# Fitting a helical minibinder to a single-stranded DNA-binding protein

An exposed β-sheet poses a mixed chemical problem: nonpolar side chains that favor burial lie beside polar and charged ones that need partners once water is displaced. The site considered here, on a single-stranded DNA-binding protein from an unclassified Acidovorax, consists mainly of strands, with neighboring loop residues and a helical arginine. The binder has 76 residues and meets it with two helices.

Target sequence: MYSATILLGYLGADPESRTTREGKTVVNFRMATSEFIQGEEKTFWHNVVVLGRDAETAAKHLKKGAPVFILGSPRVRSYEKDGQTVYVHEIVSNVMKLLPSSKPSGNSAPAQPAGKGSGSNSSSAPPADDSHDDGPW

Starting binder: SPPLSAAEKAALRRELRRKARRLVRETERHREYLEAYARQEGADPEEYERREDRFDEYASREADEIIALMLKLMAN

All structures and binding outcomes described here come from computational prediction, and none is measured. Each mutant is built on the best design so far and compared with it.

At the start, binder helix 1 runs past target Y2, A4, I6, L71, N94 and V95. Helix 2 presents E49, E52, D53 and D56 to target R53, and S60 and D64 to target K97. Its later turns cover target I6, L8, F69 and L99.

## The acidic patch and the interface margins

The R25S+D53F variant of the binder is predicted to lose affinity. Binder D53 in helix 2 forms a salt bridge with target R53, whereas R25 in helix 1 only grazes target Y2. The mutant cannot be placed reliably, so its contacts are unknown. Removing the carboxylate is a plausible cause, though the swaps are not tested separately.

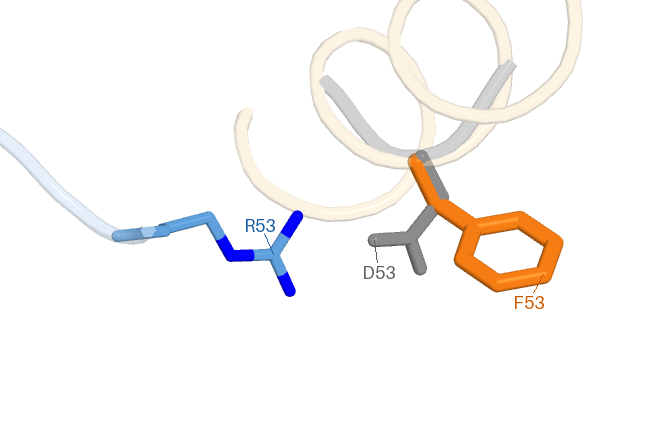
Binder D53F near target R53, with the mutant laid onto the earlier pose; in close-ups, old side chains are gray, new ones orange and target residues blue. Here and below, any dashes link polar atoms that lie close in one sampled model; the text goes by what most predictions agree on, which may be fewer bonds.

For the R21H+Y58F variant, predicted binding probably persists unchanged. In helix 1, R21 rests against target Y2, and histidine hydrogen-bonds to it instead. Position 58 in helix 2 makes no lasting contact with either ring. The binder shifts and its A20 leaves target I6, perhaps offsetting the new bond. Neither swap is kept.

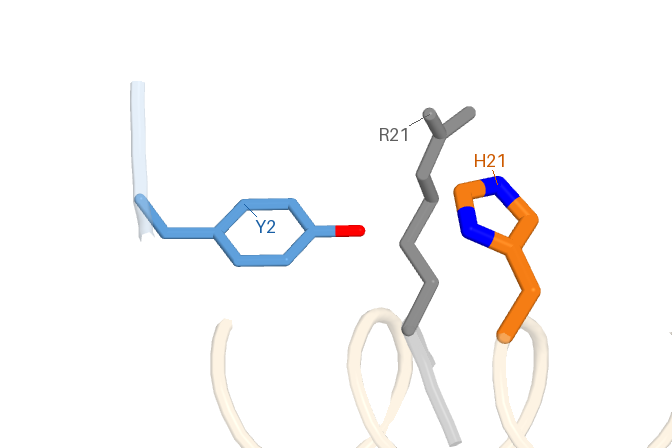
Binder R21H beside target Y2.

Per the model, R54K+M74Y probably does not alter affinity for the target. Neither lysine nor arginine at helix 2 position 54 engages the target consistently, and Y74 gives up the faint contact of M74 with target L8. The binder moves, separating its I67 from target K97, apparently at little cost. The starting design stands.

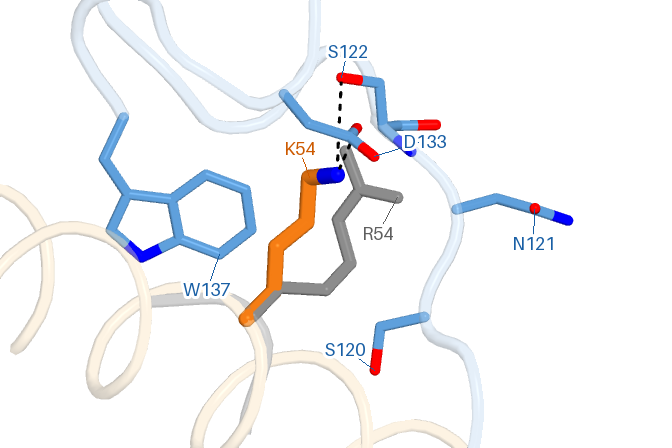
Binder R54K with target S120, N121, S122, D133 and W137, the old binder laid onto the new pose.

After E49D+Y58F, the binder is expected to hold the target about as tightly as the best design so far does. Aspartate is a methylene shorter than glutamate, and in a shifted pose the salt bridge from binder position 49 to target R53 fades to a marginal contact. F58 again finds no partner. This bridge seems dispensable, at least while the charge remains. The pair is not retained.

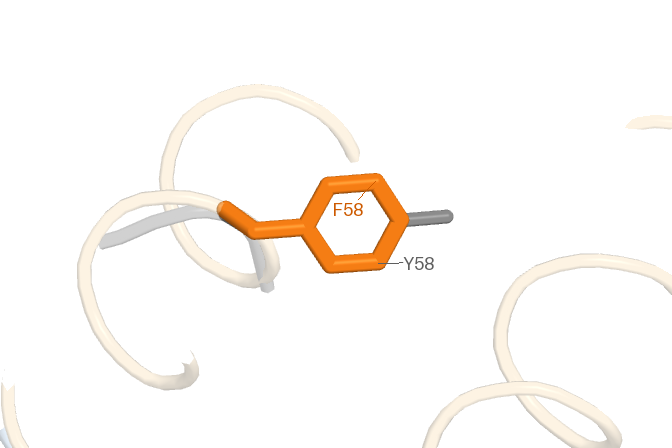
Binder Y58F, the old binder laid onto the new pose, with no target residue close enough to draw.

The R29A+R54L variant keeps its predicted affinity. These positions, in helices 1 and 2 respectively, have no persistent target contact before or after. That probably explains why removing both positive charges matters little, despite some movement of the binder. The swaps are set aside.

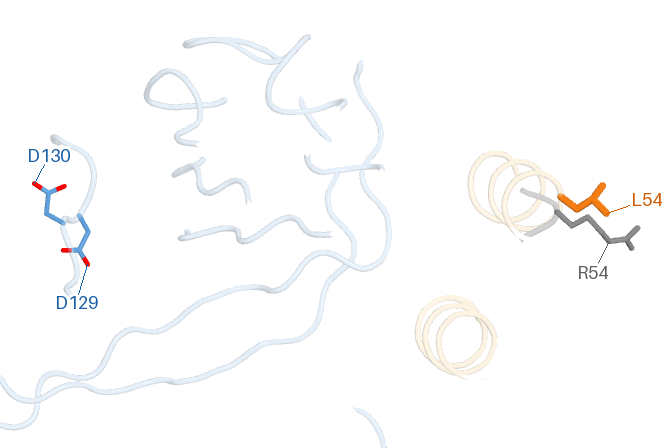
Binder R54L with target D129 and D130.

For the R31K+L71N variant, modelled binding probably stays about the same. Lysine in helix 1 drops the hydrogen bond from R31 to target N94, and polar N71 in helix 2 only brushes target L8, which the leucine covered. As the binder shifts, its I67 leaves target K97 and its M70 leaves target F69. The contacts do not explain why these losses are tolerated. The starting design remains the best design so far.

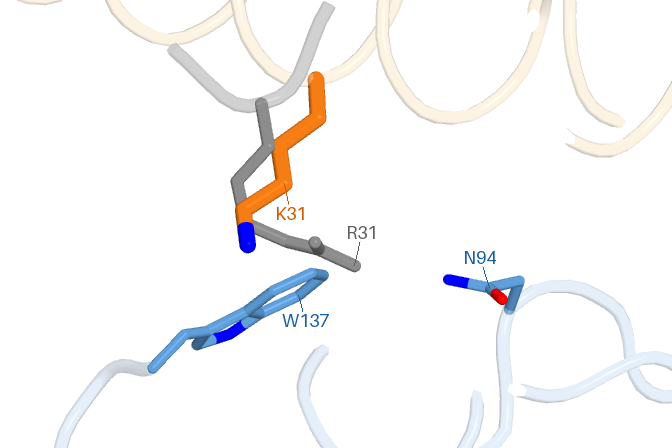
Binder R31K with target N94 and W137.

## Both helices across the sheet

Per the model, L23M+I66M probably boosts affinity for the target. In helix 1, L23 lies against target L71 and V95, and M23 retains only the L71 contact. In helix 2, M66 takes over from isoleucine on target F69. The binder resettles, bringing its A59 onto target V95 and its A63 onto target K97, while V24 loses its packing with target L71 and E52 its bridge to target R53. Flexible, unbranched methionines may let helix 2 sit closer, but neither swap can be credited alone. Both are carried forward.

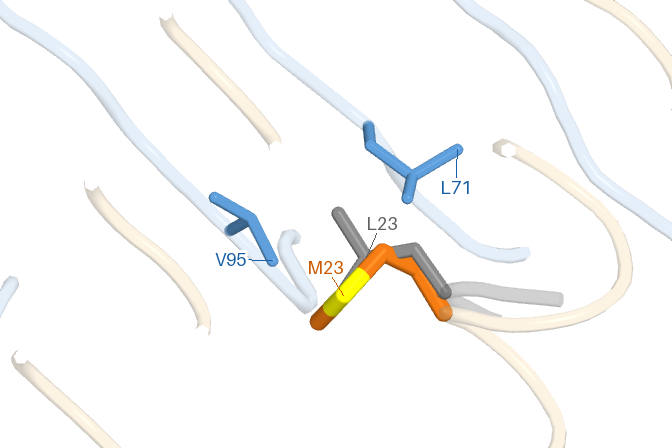
Binder L23M with target L71 and V95.

After D56W+M66F, the binder is predicted to hold the target far more loosely than the best design so far does. Both swaps put rigid rings into helix 2, replacing D56, which pairs with target R53, and M66, which lies on target F69. No dependable binding arrangement emerges. Lost charge, crowding or both could be responsible, and the mutant is discarded.

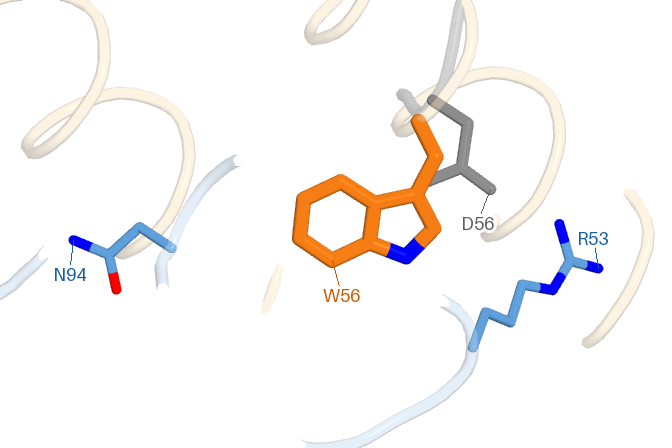
Binder D56W with target R53 and N94, the mutant laid onto the earlier pose.

The L16M+E49F variant loses affinity in the prediction. In helix 1, M16 only skims target I6, where L16 sat firmly. F49 abandons the salt bridge to target R53 and forms nothing lasting in its place. Binder M66 reaches target I6 as the helices shift, but the mutant is still rejected. Since aspartate at 49 is tolerated, the loss of charge or the added ring may matter more than the bridge itself.

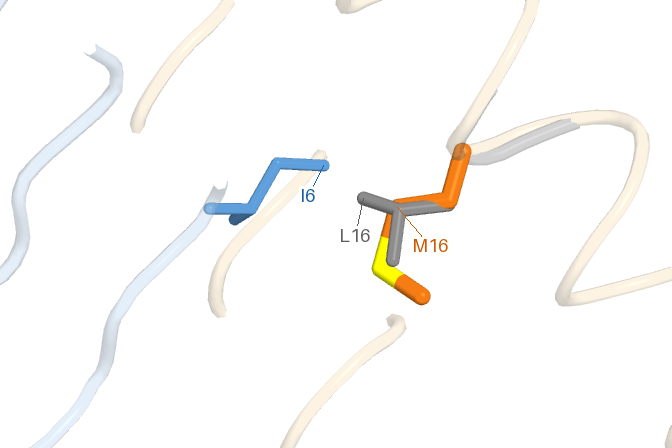
Binder L16M beside target I6, the old binder laid onto the new pose.

## Helix 1 and the polar strand residues

For the V24H+T27S variant, predicted binding probably improves. Binder V24 has only glancing contacts with target Y2, S3, A4 and N94. Histidine reaches farther, lying against target A4 and L71 and hydrogen-bonding to target S73. The smaller S27 eases away from target N94, which gains a hydrogen bond from binder E28. An imidazole offers a flat face and polar edges, which plausibly suits this mixed surface, although its effect is not isolated. Both swaps enter the best design so far.

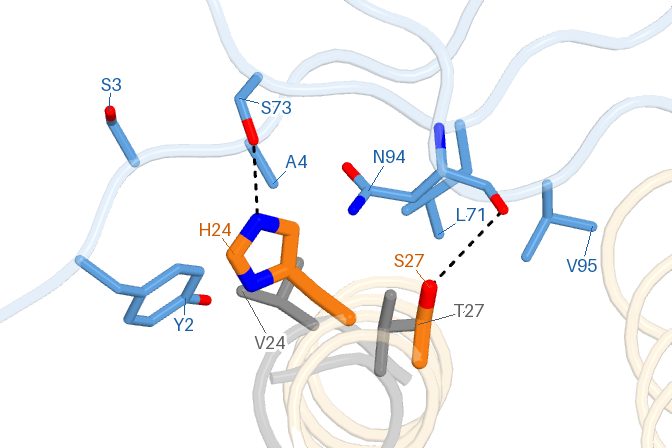
Binder V24H+T27S among target Y2, S3, A4, L71, S73, N94 and V95.

Per the model, M23L+E28V probably raises affinity for the target. By this stage binder M23 contacts both target L71 and V95, and the restored leucine does likewise. V28 gives up the hydrogen bond to target N94 and scarcely reaches it. However, binder H24 now rests against that asparagine, and binder E52 regains its bridge to target R53. The benefit may therefore be indirect, through better seating of other residues. Both swaps are kept.

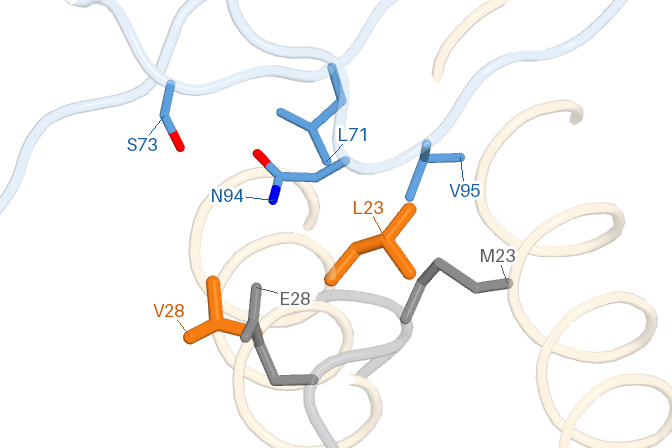
Binder M23L+E28V with target L71, S73, N94 and V95.

After A20V+M74I, the binder is expected to hold the target more loosely than the best design so far does. V20 in helix 1 turns a light contact with target I6 into real packing, while I74 in helix 2 loses a faint one with target L8. Binder H24 also comes away from target N94. Extra bulk one turn from the histidine may unseat it, and β-branched residues are less favorable in helices. Neither swap is adopted.

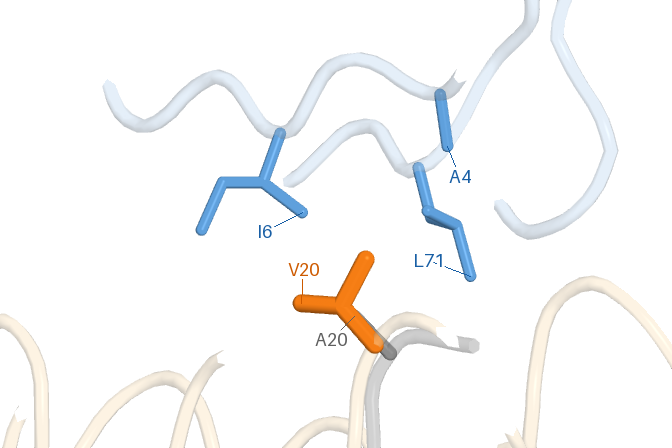
Binder A20V with target A4, I6 and L71.

## The nonpolar face

The R17K+M70Y variant is predicted to lose much of its affinity. Binder R17 in helix 1 has no regular target partner, whereas M70 in helix 2 nestles among target I6, L8 and F69. The model finds no convincing placement for the mutant, which is dropped. The likelier cause is a rigid phenol fitting poorly where methionine can bend.

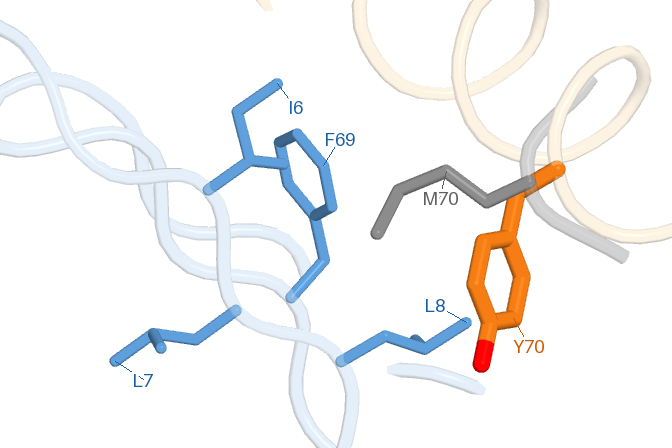
Binder M70Y with target I6, L7, L8 and F69, the mutant laid onto the earlier pose.

For the L16M+L71W variant, computed binding probably deteriorates. Binder M16 preserves the contact with target I6, and W71 that with target L8, but binder I67 loses target K97. The indole may disturb the end of helix 2. Earlier mutants lose that same contact without a penalty, however, so the contacts alone do not settle the cause. The best design so far is unchanged.

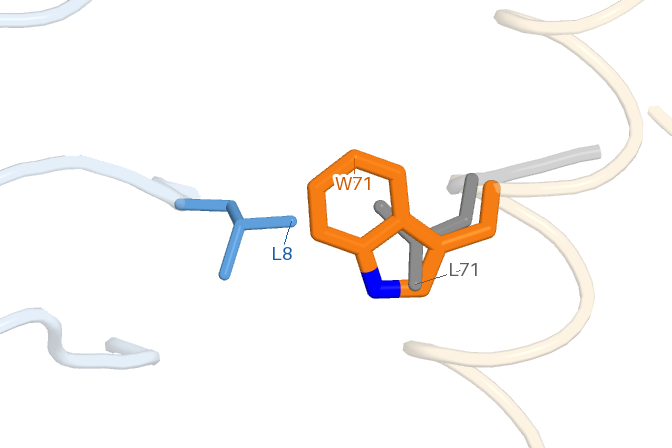
Binder L71W beside target L8.

Per the model, L23Y+D56N probably lowers affinity sharply. Binder Y23 still meets target L71 and V95, but neutral N56 loses the bridge to target R53. The binder slides, and its M66, M70 and M74 gain contacts with target L71, L7 and L8, respectively. Meanwhile, binder H24 loses target A4 and L71 and its hydrogen bond to target S73. The new packing apparently cannot repay the displaced histidine and missing charge, and the mutant is rejected.

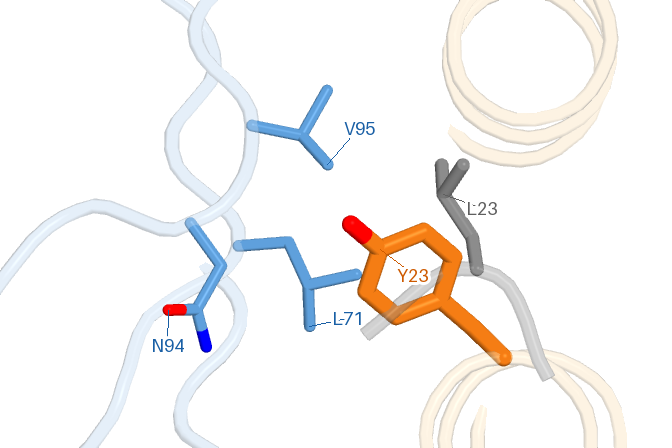
Binder L23Y with target L71, N94 and V95.

After L16M+M66L, the binder is predicted to hold the target about as tightly as the best design so far does. Binder L66 covers target I6 and F69 as methionine did, while M16 disengages from target I6. Binder H24 gains target G72, and binder A63 loses target K97. Leucine thus seems adequate at 66, and the result suggests that L16M is not the main cause of the earlier losses. The swaps are not carried forward.

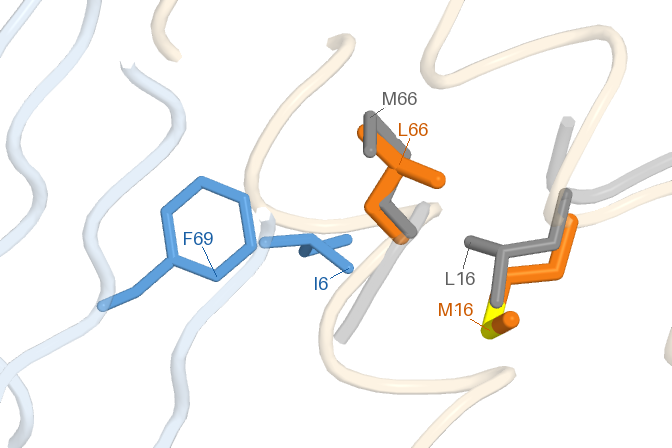
Binder L16M+M66L with target I6 and F69.

The S27T+M70Y variant suffers a large loss of predicted affinity. The binder adopts a different orientation, with T27 on target A4, whereas S27 lay loosely beside target N94 and V95. Binder Y70 keeps target L8, trades I6 and F69 for L99, and hydrogen-bonds to target Y10. Both mutants containing M70Y fare badly, which points to the tyrosine, although it is never tested alone. Binder S27 and M70 stay.

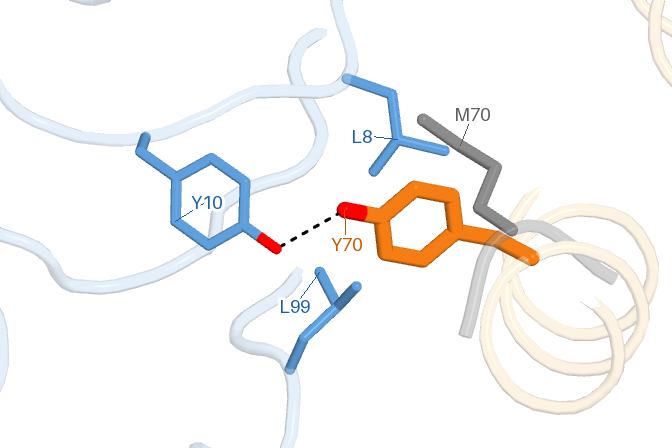
Binder M70Y with target L8, Y10 and L99, the old binder laid onto the new pose.

## Around the basic side chains

For the R31V+E52M variant, predicted binding probably deteriorates severely. V31 in helix 1 loses the arginine's slight contacts with target S93 and N94. M52 in helix 2 still lies along target R53 but cannot form the glutamate's salt bridge. An earlier mutant improves despite losing that bridge while keeping the glutamate, so the patch's overall charge may be what counts. Valine could also contribute, and neither swap is kept.

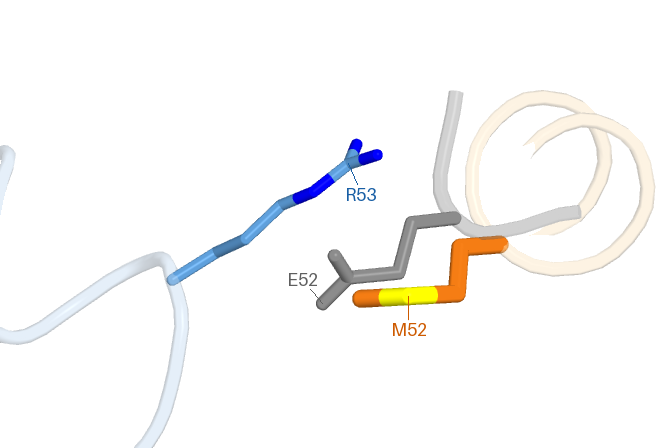
Binder E52M beside target R53.

Per the model, E49W+I67M probably lowers affinity greatly. Both sites are in helix 2, where M67 preserves the isoleucine's contacts with target F69, K97 and L99. W49 rests against target R53 in place of a salt bridge, and binder E52 loses its bridge as well. As with E49F, an aromatic ring appears to be a poor substitute for the acid, though an effect of M67 cannot be excluded. The mutant is not adopted.

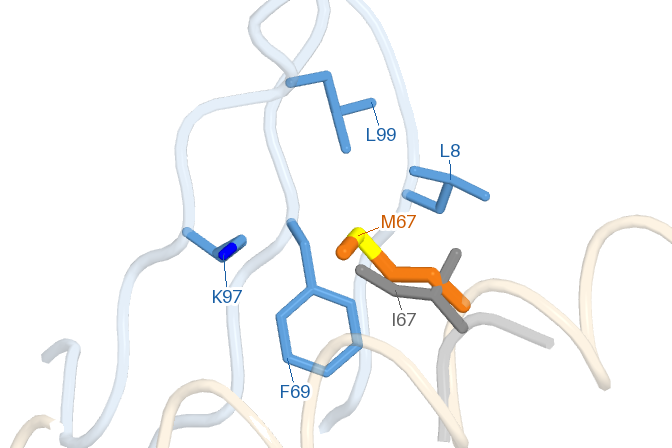
Binder I67M with target L8, F69, K97 and L99.

## The complex as a whole

The best design overall is the one reached with M23L+E28V. It differs from the start by V24H+T27S+E28V+I66M, position 23 having returned to leucine. Its predicted binding is far better than that of the starting design, and its interface is modelled with confidence.

Final binder: SPPLSAAEKAALRRELRRKARRLHRESVRHREYLEAYARQEGADPEEYERREDRFDEYASREADEMIALMLKLMAN

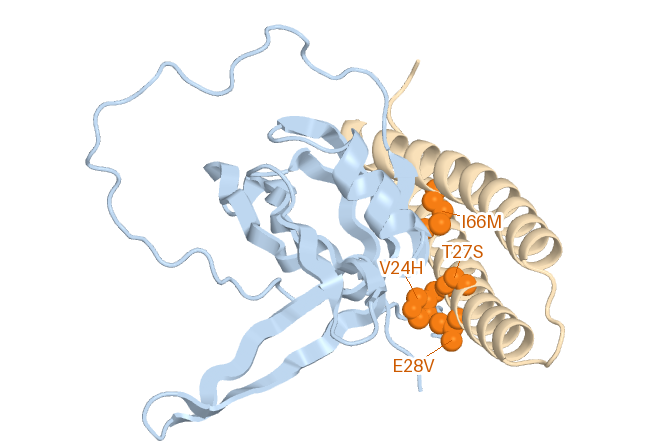
The final complex, with the target pale blue, the binder pale orange and side chains that differ from the start as orange spheres.

On helix 1, the predictions favor histidine at 24, which in the final model rests against target Y2, A4, L71 and N94 and hydrogen-bonds to Y2, S73 and N94. It is accompanied by small residues at binder positions 20 and 27, valine at 28, and leucine or methionine at 23 over target L71 and V95.

On helix 2, they favor aliphatic side chains over target I6, L8, F69 and L99: methionine or leucine at 66, isoleucine at 67 and methionine at 70. Binder A59 and A63 lie close to the sheet, and S60 and D64 supply polar partners for target K97, although these positions are not varied. Target R53 is best met by acids at binder positions 49, 52, 53 and 56. Positions 29, 54 and 58 appear tolerant of change.

Because swaps come in pairs, individual assignments remain inferences. The predictions nevertheless consistently disfavor mutants that remove an acid facing target R53 or place an aromatic ring at binder position 23, 66, 70 or 71.